# A nanobody against an IDEAL domain protein, edit by edit

Our target is an IDEAL domain-containing protein from Paenibacillaceae: MNNISKQAIWQAVNSDEYGDWLVEIAQEHTRLARELIVNKHLTDENKEIFAARIEQLRKERDSILRQFEGR

Our binder starts as this nanobody: ELQLVESGGGLVQAGGSLTVSCAASGDDFIILLMGWSRQAPGKERELVAEIFATGKTNYADTVKGRFTISRDNAKNTLYLQMNSLKPEDTAMYYCAALTLDDSVDFGLHWGQGTQVTVSG

Modelled complex:
């Protein structure tokens, strides 16, 4: 995701269609990122799974934000 | 950087009312969600109420009908009106904000908390 405007971010966050979805993405991303930092029992395999899920969530966020670019 | 400062906590009798406030300052973030969580001694922090940028609200079952979350966009201030207070509402109340910045990075921000004590 490059060159996304602050206006596009604001519009996406305040949209009825996507605002709630962005919150869900952010909450899960934050939870997984915290697990990677604080959970000392994660295996290397589990760390890779969490990192892949985080990347998926970032792609979902970017897809939503892109819909508001140029508006 | 986003800063959250709670205020309005205090001692109140059971059945009473209290409003807690959270002032948000900072210009580089878009707030996705703001909310209140609380933590009593020896217990885990629990969500109390939240309000989305869209104005949608959610409440914990234990506070529904008694507590109202609201936001004053002109003052960039979050409120929690607490009515019909019970001793089990005694806790440190924390303001939180979930944000998205100009680099599209997520952030979770917490205030220092304000103590609410319900006697009776």

The site is mostly helical. The target offers hydrophobic surface around I9, W10, V13, V23 and A26, an acidic stretch at D16, D20 and E24, and a further patch around R61 and L65. The binder's CDR1 loop covers much of the hydrophobic surface, CDR2 faces the acids, and CDR3 reaches from target A26 to L65. Numbering is sequential along each chain, with no antibody scheme.

All structures and outcomes here are computed, so each verdict reflects a prediction rather than a measurement. Each design edits the best binder so far, which we call the template.

## 1. F52→Y

We begin in CDR2 with F52→Y, and predicted binding is improved. Either ring lies against target D20 and V23, but binder K56 now forms a salt bridge with target E24, and binder V104 reaches target M1. A hydroxyl plausibly suits this acidic edge. This becomes the template.

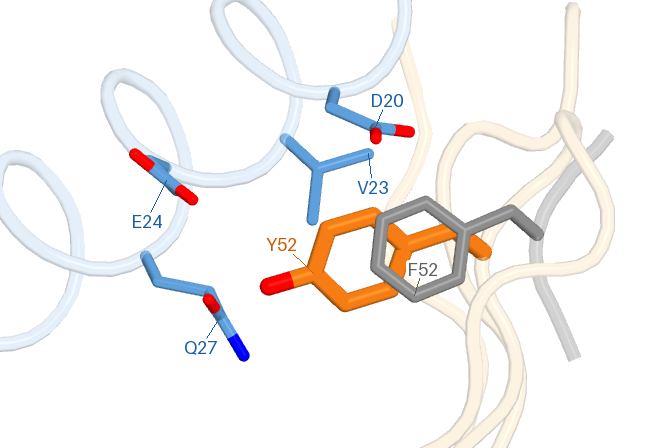
F52→Y, with the old side chain gray, the new one orange, and target D20, V23, E24 and Q27 blue. The close-ups each come from a single predicted structure, whose polar contacts are dashed; only those that persist from model to model count as bonds in the text.

## 2. V104→E

In CDR3, V104→E is predicted to be deleterious. Valine touches target M1, R61 and L65, and its backbone hydrogen-bonds to R61. Glutamate holds no steady contact, and some CDR2 contacts disappear too. Charge seems unwelcome on this patch, despite the nearby arginine. We keep valine.

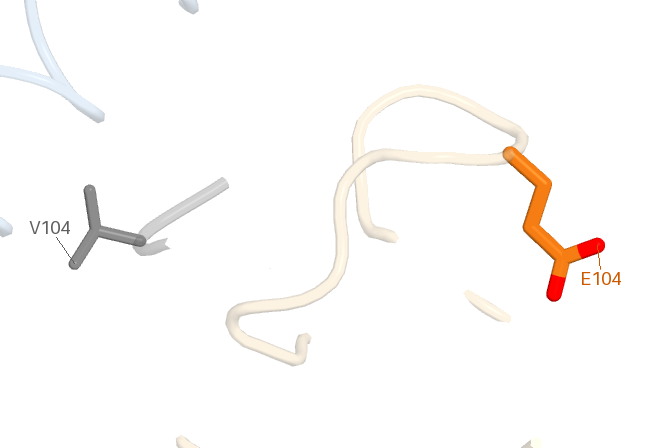
V104→E, with the old binder laid onto the new pose and no target residue close enough to draw.

## 3. L32→M

With L32→M in CDR1, predicted binding is essentially unchanged. Leucine touches target V13, while methionine also reaches L22, V23 and A26. Touching more of the target need not make a better design, and the template stays.

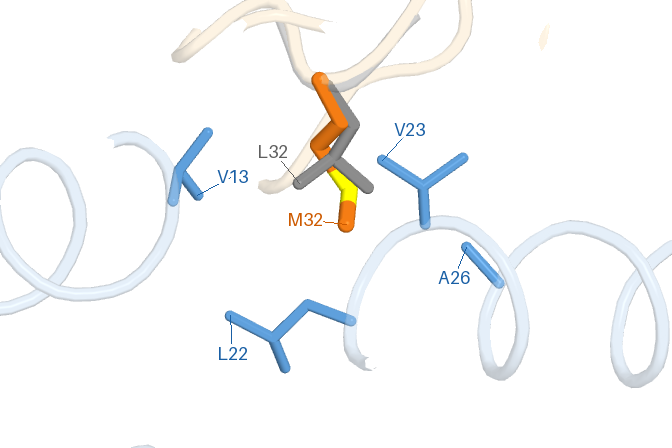
L32→M beside target V13, L22, V23 and A26.

## 4. D101→A

D101→A removes a charge from CDR3, and predicted binding is reduced. Both residues only graze target I9, although binder V104 loses target M1. The direct contacts don't explain this result; perhaps aspartate helps shape the loop. We retain it.

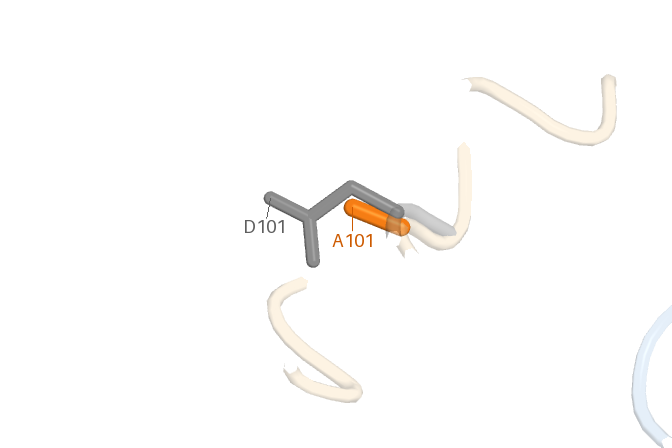
D101→A, with no target residue close enough to draw.

## 5. T54→S and L98→H

Now we pair T54→S in CDR2 with L98→H in CDR3, and predicted binding is greatly reduced. In the template, threonine touches target G19 and hydrogen-bonds to D20, while leucine rests on target A26 and Q27. The variant cannot be placed reliably, and this design alone cannot tell us which edit is responsible. Neither is kept.

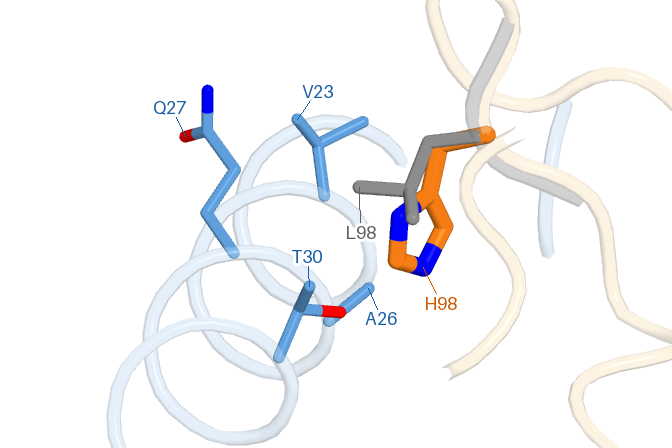
L98→H laid onto the template's pose, with target V23, A26, Q27 and T30.

## 6. L98→K

L98→K, on its own, is predicted to be strongly deleterious. Again no dependable pose emerges. Leucine's contact with target A26 and Q27 probably needs a nonpolar side chain, since burying a charge is costly. Leucine stays.

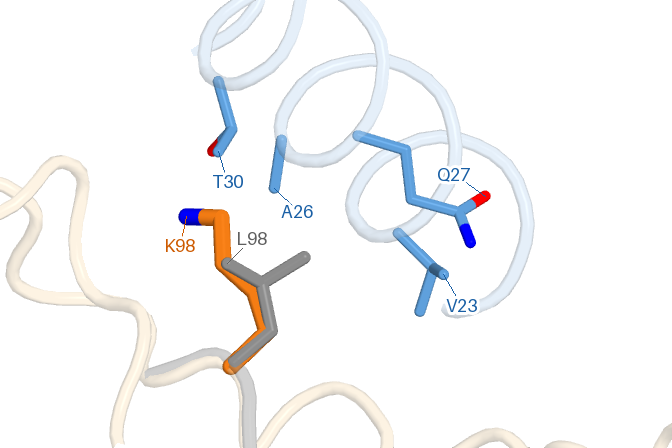
L98→K laid onto the template's pose, with target V23, A26, Q27 and T30.

## 7. T54→R

Back in CDR2, T54→R improves predicted binding. Threonine reaches only target G19 and D20. Arginine stretches along target V13 through D16, hydrogen-bonds to the backbone of N14 and S15, and forms salt bridges with D16 and D20. Binder Y52 also gains contact with target E24. Length and positive charge appear well matched to this acidic stretch, and we carry arginine forward.

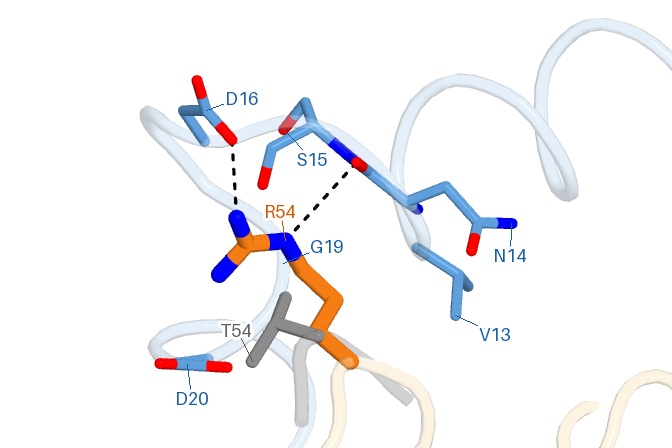
T54→R among target V13, N14, S15, D16, G19 and D20.

## 8. F106→W

Enlarging a CDR3 ring with F106→W reduces predicted binding. Phenylalanine sits among target I25, A26, H29 and R61. Tryptophan adds a hydrogen bond to H29 but loses I25, and binder L108 leaves target T30. The larger ring seems a poorer fit, so the template stands.

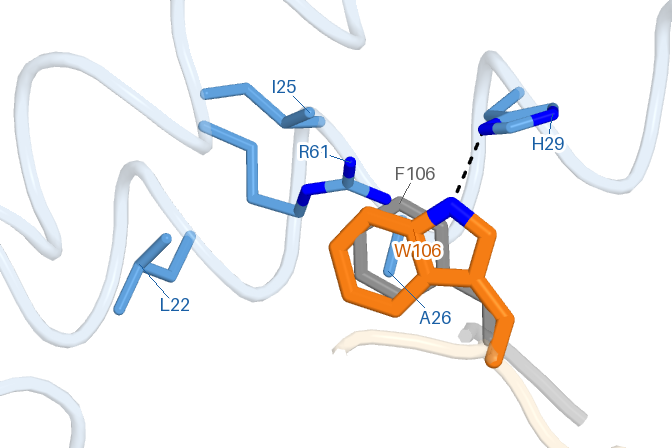
F106→W with target L22, I25, A26, H29 and R61.

## 9. L33→H

For L33→H in CDR1, predicted binding is sharply reduced. Leucine lies against target V23 and Q27; histidine keeps V23 and hydrogen-bonds to Q27. Meanwhile CDR2 loses contacts with target V13 and E24, including a salt bridge. The new polar bond apparently cannot repay the disturbed packing, and we keep leucine.

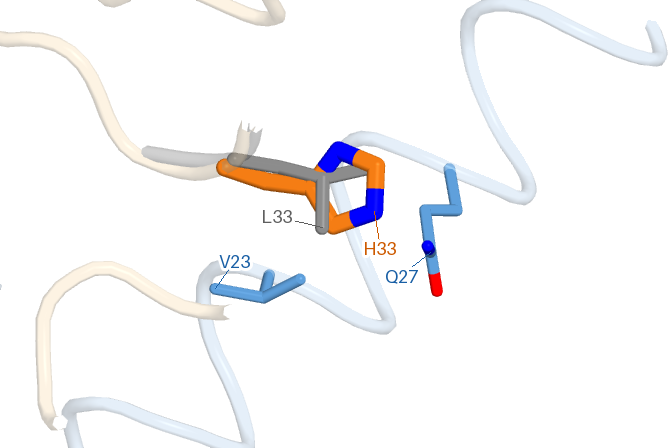
L33→H next to target V23 and Q27.

## 10. Y52→I and L108→K

Together, Y52→I in CDR2 and L108→K in CDR3 are predicted to be strongly deleterious. Isoleucine keeps target V23 but gives up tyrosine's contact with D20 and its hydrogen bond to E24. Lysine scarcely reaches target T30, where leucine rests in the template. Binder K56 also loses its salt bridge. Either edit could be responsible, and both are dropped.

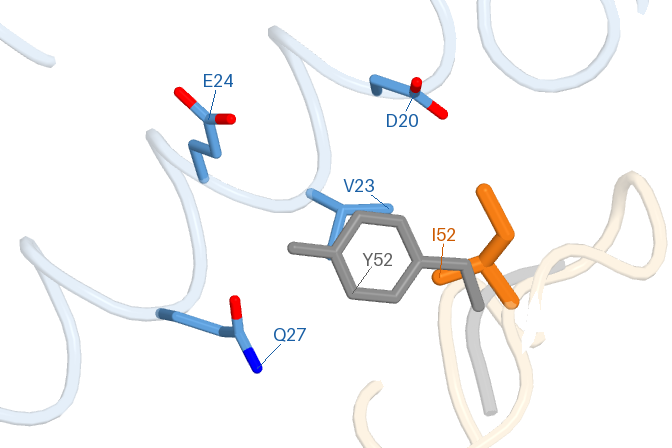
Y52→I with target D20, V23, E24 and Q27.

## 11. L100→I and V104→Y

The CDR3 pair L100→I and V104→Y is predicted to be beneficial. Isoleucine keeps target I9 but releases L65. Tyrosine preserves valine's contacts with target R61 and L65, adds S5 and I9, and hydrogen-bonds to E69. The backbone of binder D102 now bonds to target S5, while CDR1 loses target V13. The loop may sit better overall, though we cannot credit either edit alone. Both enter the template.

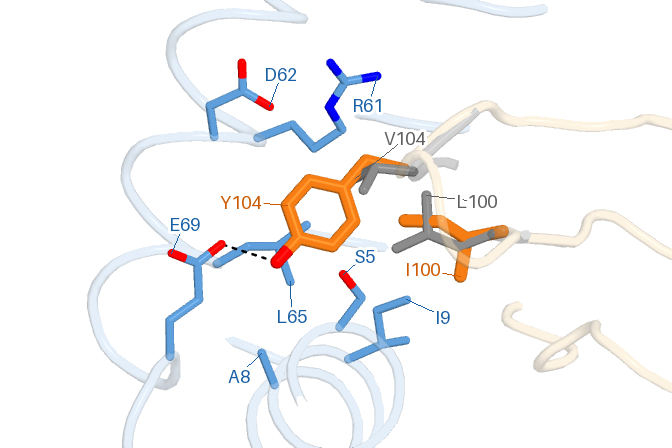
L100→I and V104→Y with target S5, A8, I9, R61, D62, L65 and E69.

## 12. I100→K

After I100→K, predicted binding is greatly reduced. Lysine still touches target I9, but brings its positive charge close to target R61. Neighboring CDR3 residues lose contacts with target S5 and I9. Repulsion is a likely cause, and isoleucine stays.

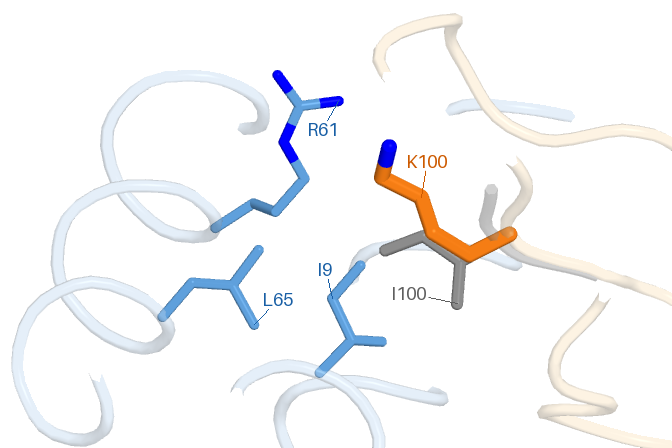
I100→K near target I9, R61 and L65.

## 13. A53→Q and L98→Y

Combining A53→Q in CDR2 with L98→Y in CDR3 is predicted to be highly deleterious. Alanine only brushes target V13, whereas leucine sits on target A26 and Q27. We have no trustworthy pose for the variant. The earlier edits at binder position 98 make it a suspect, but glutamine may contribute. We keep neither.

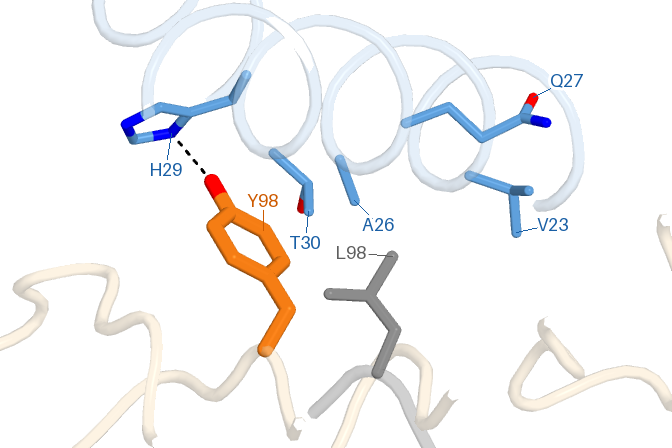
L98→Y with target V23, A26, Q27, H29 and T30.

## 14. Y104→A

Removing a CDR3 ring with Y104→A is predicted to be roughly neutral. Alanine loses target S5, I9, L65 and E69, yet still touches R61 and keeps the backbone hydrogen bond to it. That backbone contact may matter more than the ring, and glutamate lacks it in design 2. The template retains tyrosine.

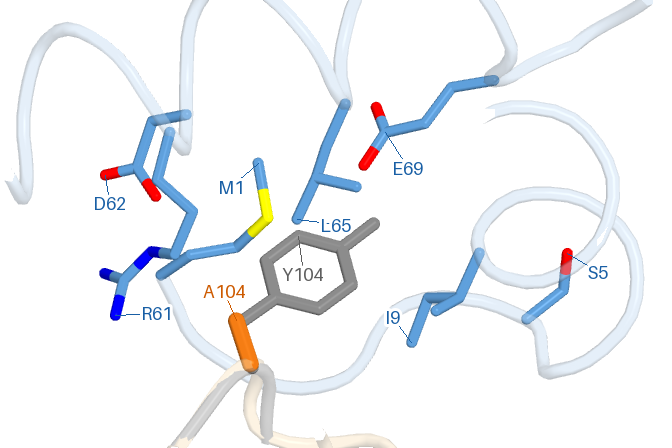
Y104→A with target M1, S5, I9, R61, D62, L65 and E69.

## 15. I30→Y

In CDR1, I30→Y reduces predicted binding. Tyrosine keeps isoleucine's contacts with target I9 and W10 and adds K6, which also forms a salt bridge with binder D102. However, binder I100 loses target I9. The bulkier ring may disturb how the loops share this surface, so we keep isoleucine.

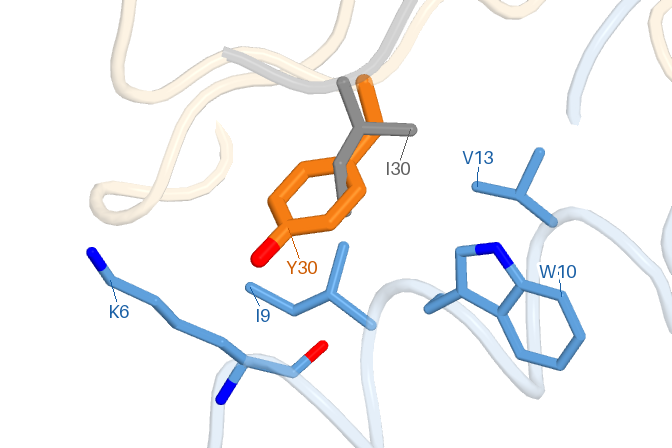
I30→Y against target K6, I9, W10 and V13.

## 16. L32→F and D102→Q

With L32→F in CDR1 and D102→Q in CDR3, predicted binding is much reduced. Phenylalanine extends leucine's contact with target L22 to V13, V23 and A26. Glutamine trades a backbone bond to target S5 for bonds to I4. Elsewhere, CDR2 loses hydrogen bonds to target E24 and N14. Those losses may outweigh the gains, but we cannot separate the edits, and both are dropped.

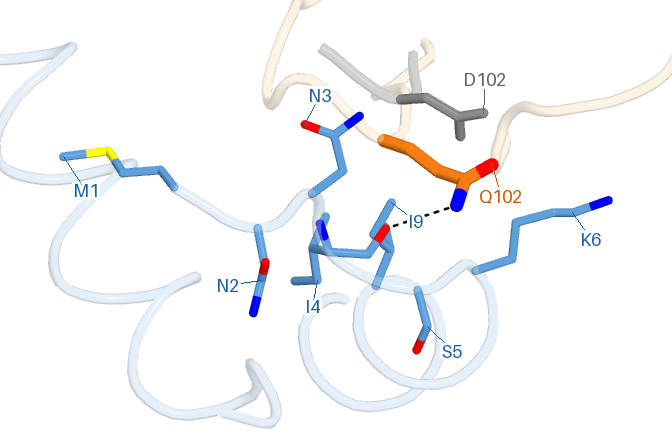
D102→Q beside target M1 through K6, and I9.

## 17. D102→E and Y104→A

D102→E with Y104→A leaves predicted binding about unchanged. Binder position 102 swaps its backbone bond from target S5 to I4 and touches K6. Alanine again gives up the ring's reach while keeping the backbone bond to target R61. This part of CDR3 seems adaptable, and the template stays.

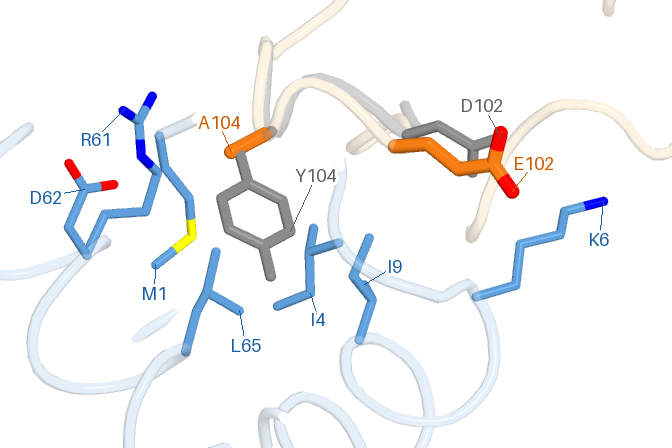
D102→E and Y104→A with target M1, I4, K6, I9, R61, D62 and L65.

## 18. F106→E

F106→E is predicted to be strongly deleterious. Glutamate hydrogen-bonds to target H29 and forms a salt bridge with R61, but of the ring's packing against target I25, A26, H29 and R61, only A26 remains. Other CDR3 contacts shift too. Polar partners apparently cannot replace the aromatic fit, so phenylalanine stays.

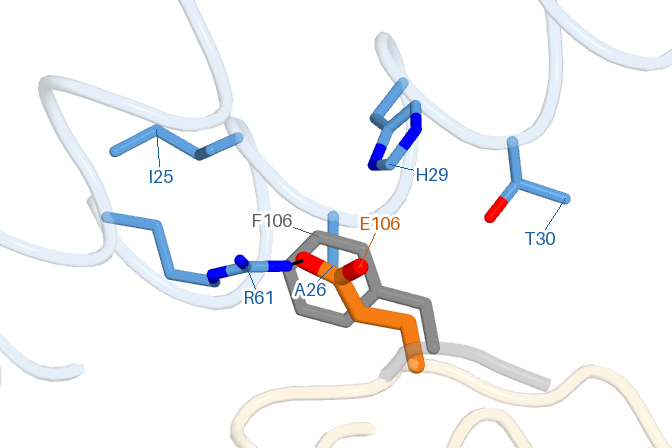
F106→E among target I25, A26, H29, T30 and R61.

## What this target wants

The best overall is design 11, carrying F52→Y, T54→R, L100→I and V104→Y. Its interface is confidently modelled, and its predicted binding is greatly improved over the start.

Here is its sequence: ELQLVESGGGLVQAGGSLTVSCAASGDDFIILLMGWSRQAPGKERELVAEIYARGKTNYADTVKGRFTISRDNAKNTLYLQMNSLKPEDTAMYYCAALTIDDSYDFGLHWGQGTQVTVSG

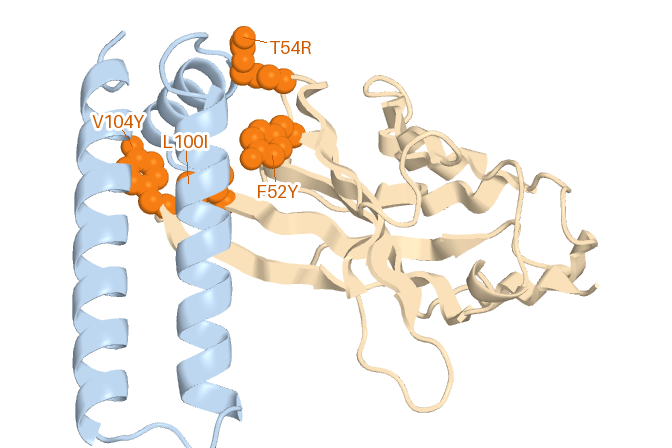
The final complex, with the target pale blue, the binder pale orange, and side chains that differ from the start as orange spheres.

The predictions favor a hydrophobic center of well-sized side chains: binder L33 and L98 over target V23, A26 and Q27, binder F106 between target I25 and R61, and binder I30 and I100 on target I9. Beside it, they favor binder Y52 and a long, positive R54 facing the target's acidic stretch, with binder K56 pairing with target E24.

Binder position 104 accepts tyrosine or alanine, both of which keep the backbone bond to target R61, and binder position 32 tolerates methionine. Binder D101 is favored over alanine despite making little contact.

The predictions disfavor lysine at binder positions 98 and 100, glutamate at 104 and 106, histidine at 33, and bulkier side chains at 30 and 106. On this target, an added hydrogen bond or salt bridge appears useful only when the central packing survives.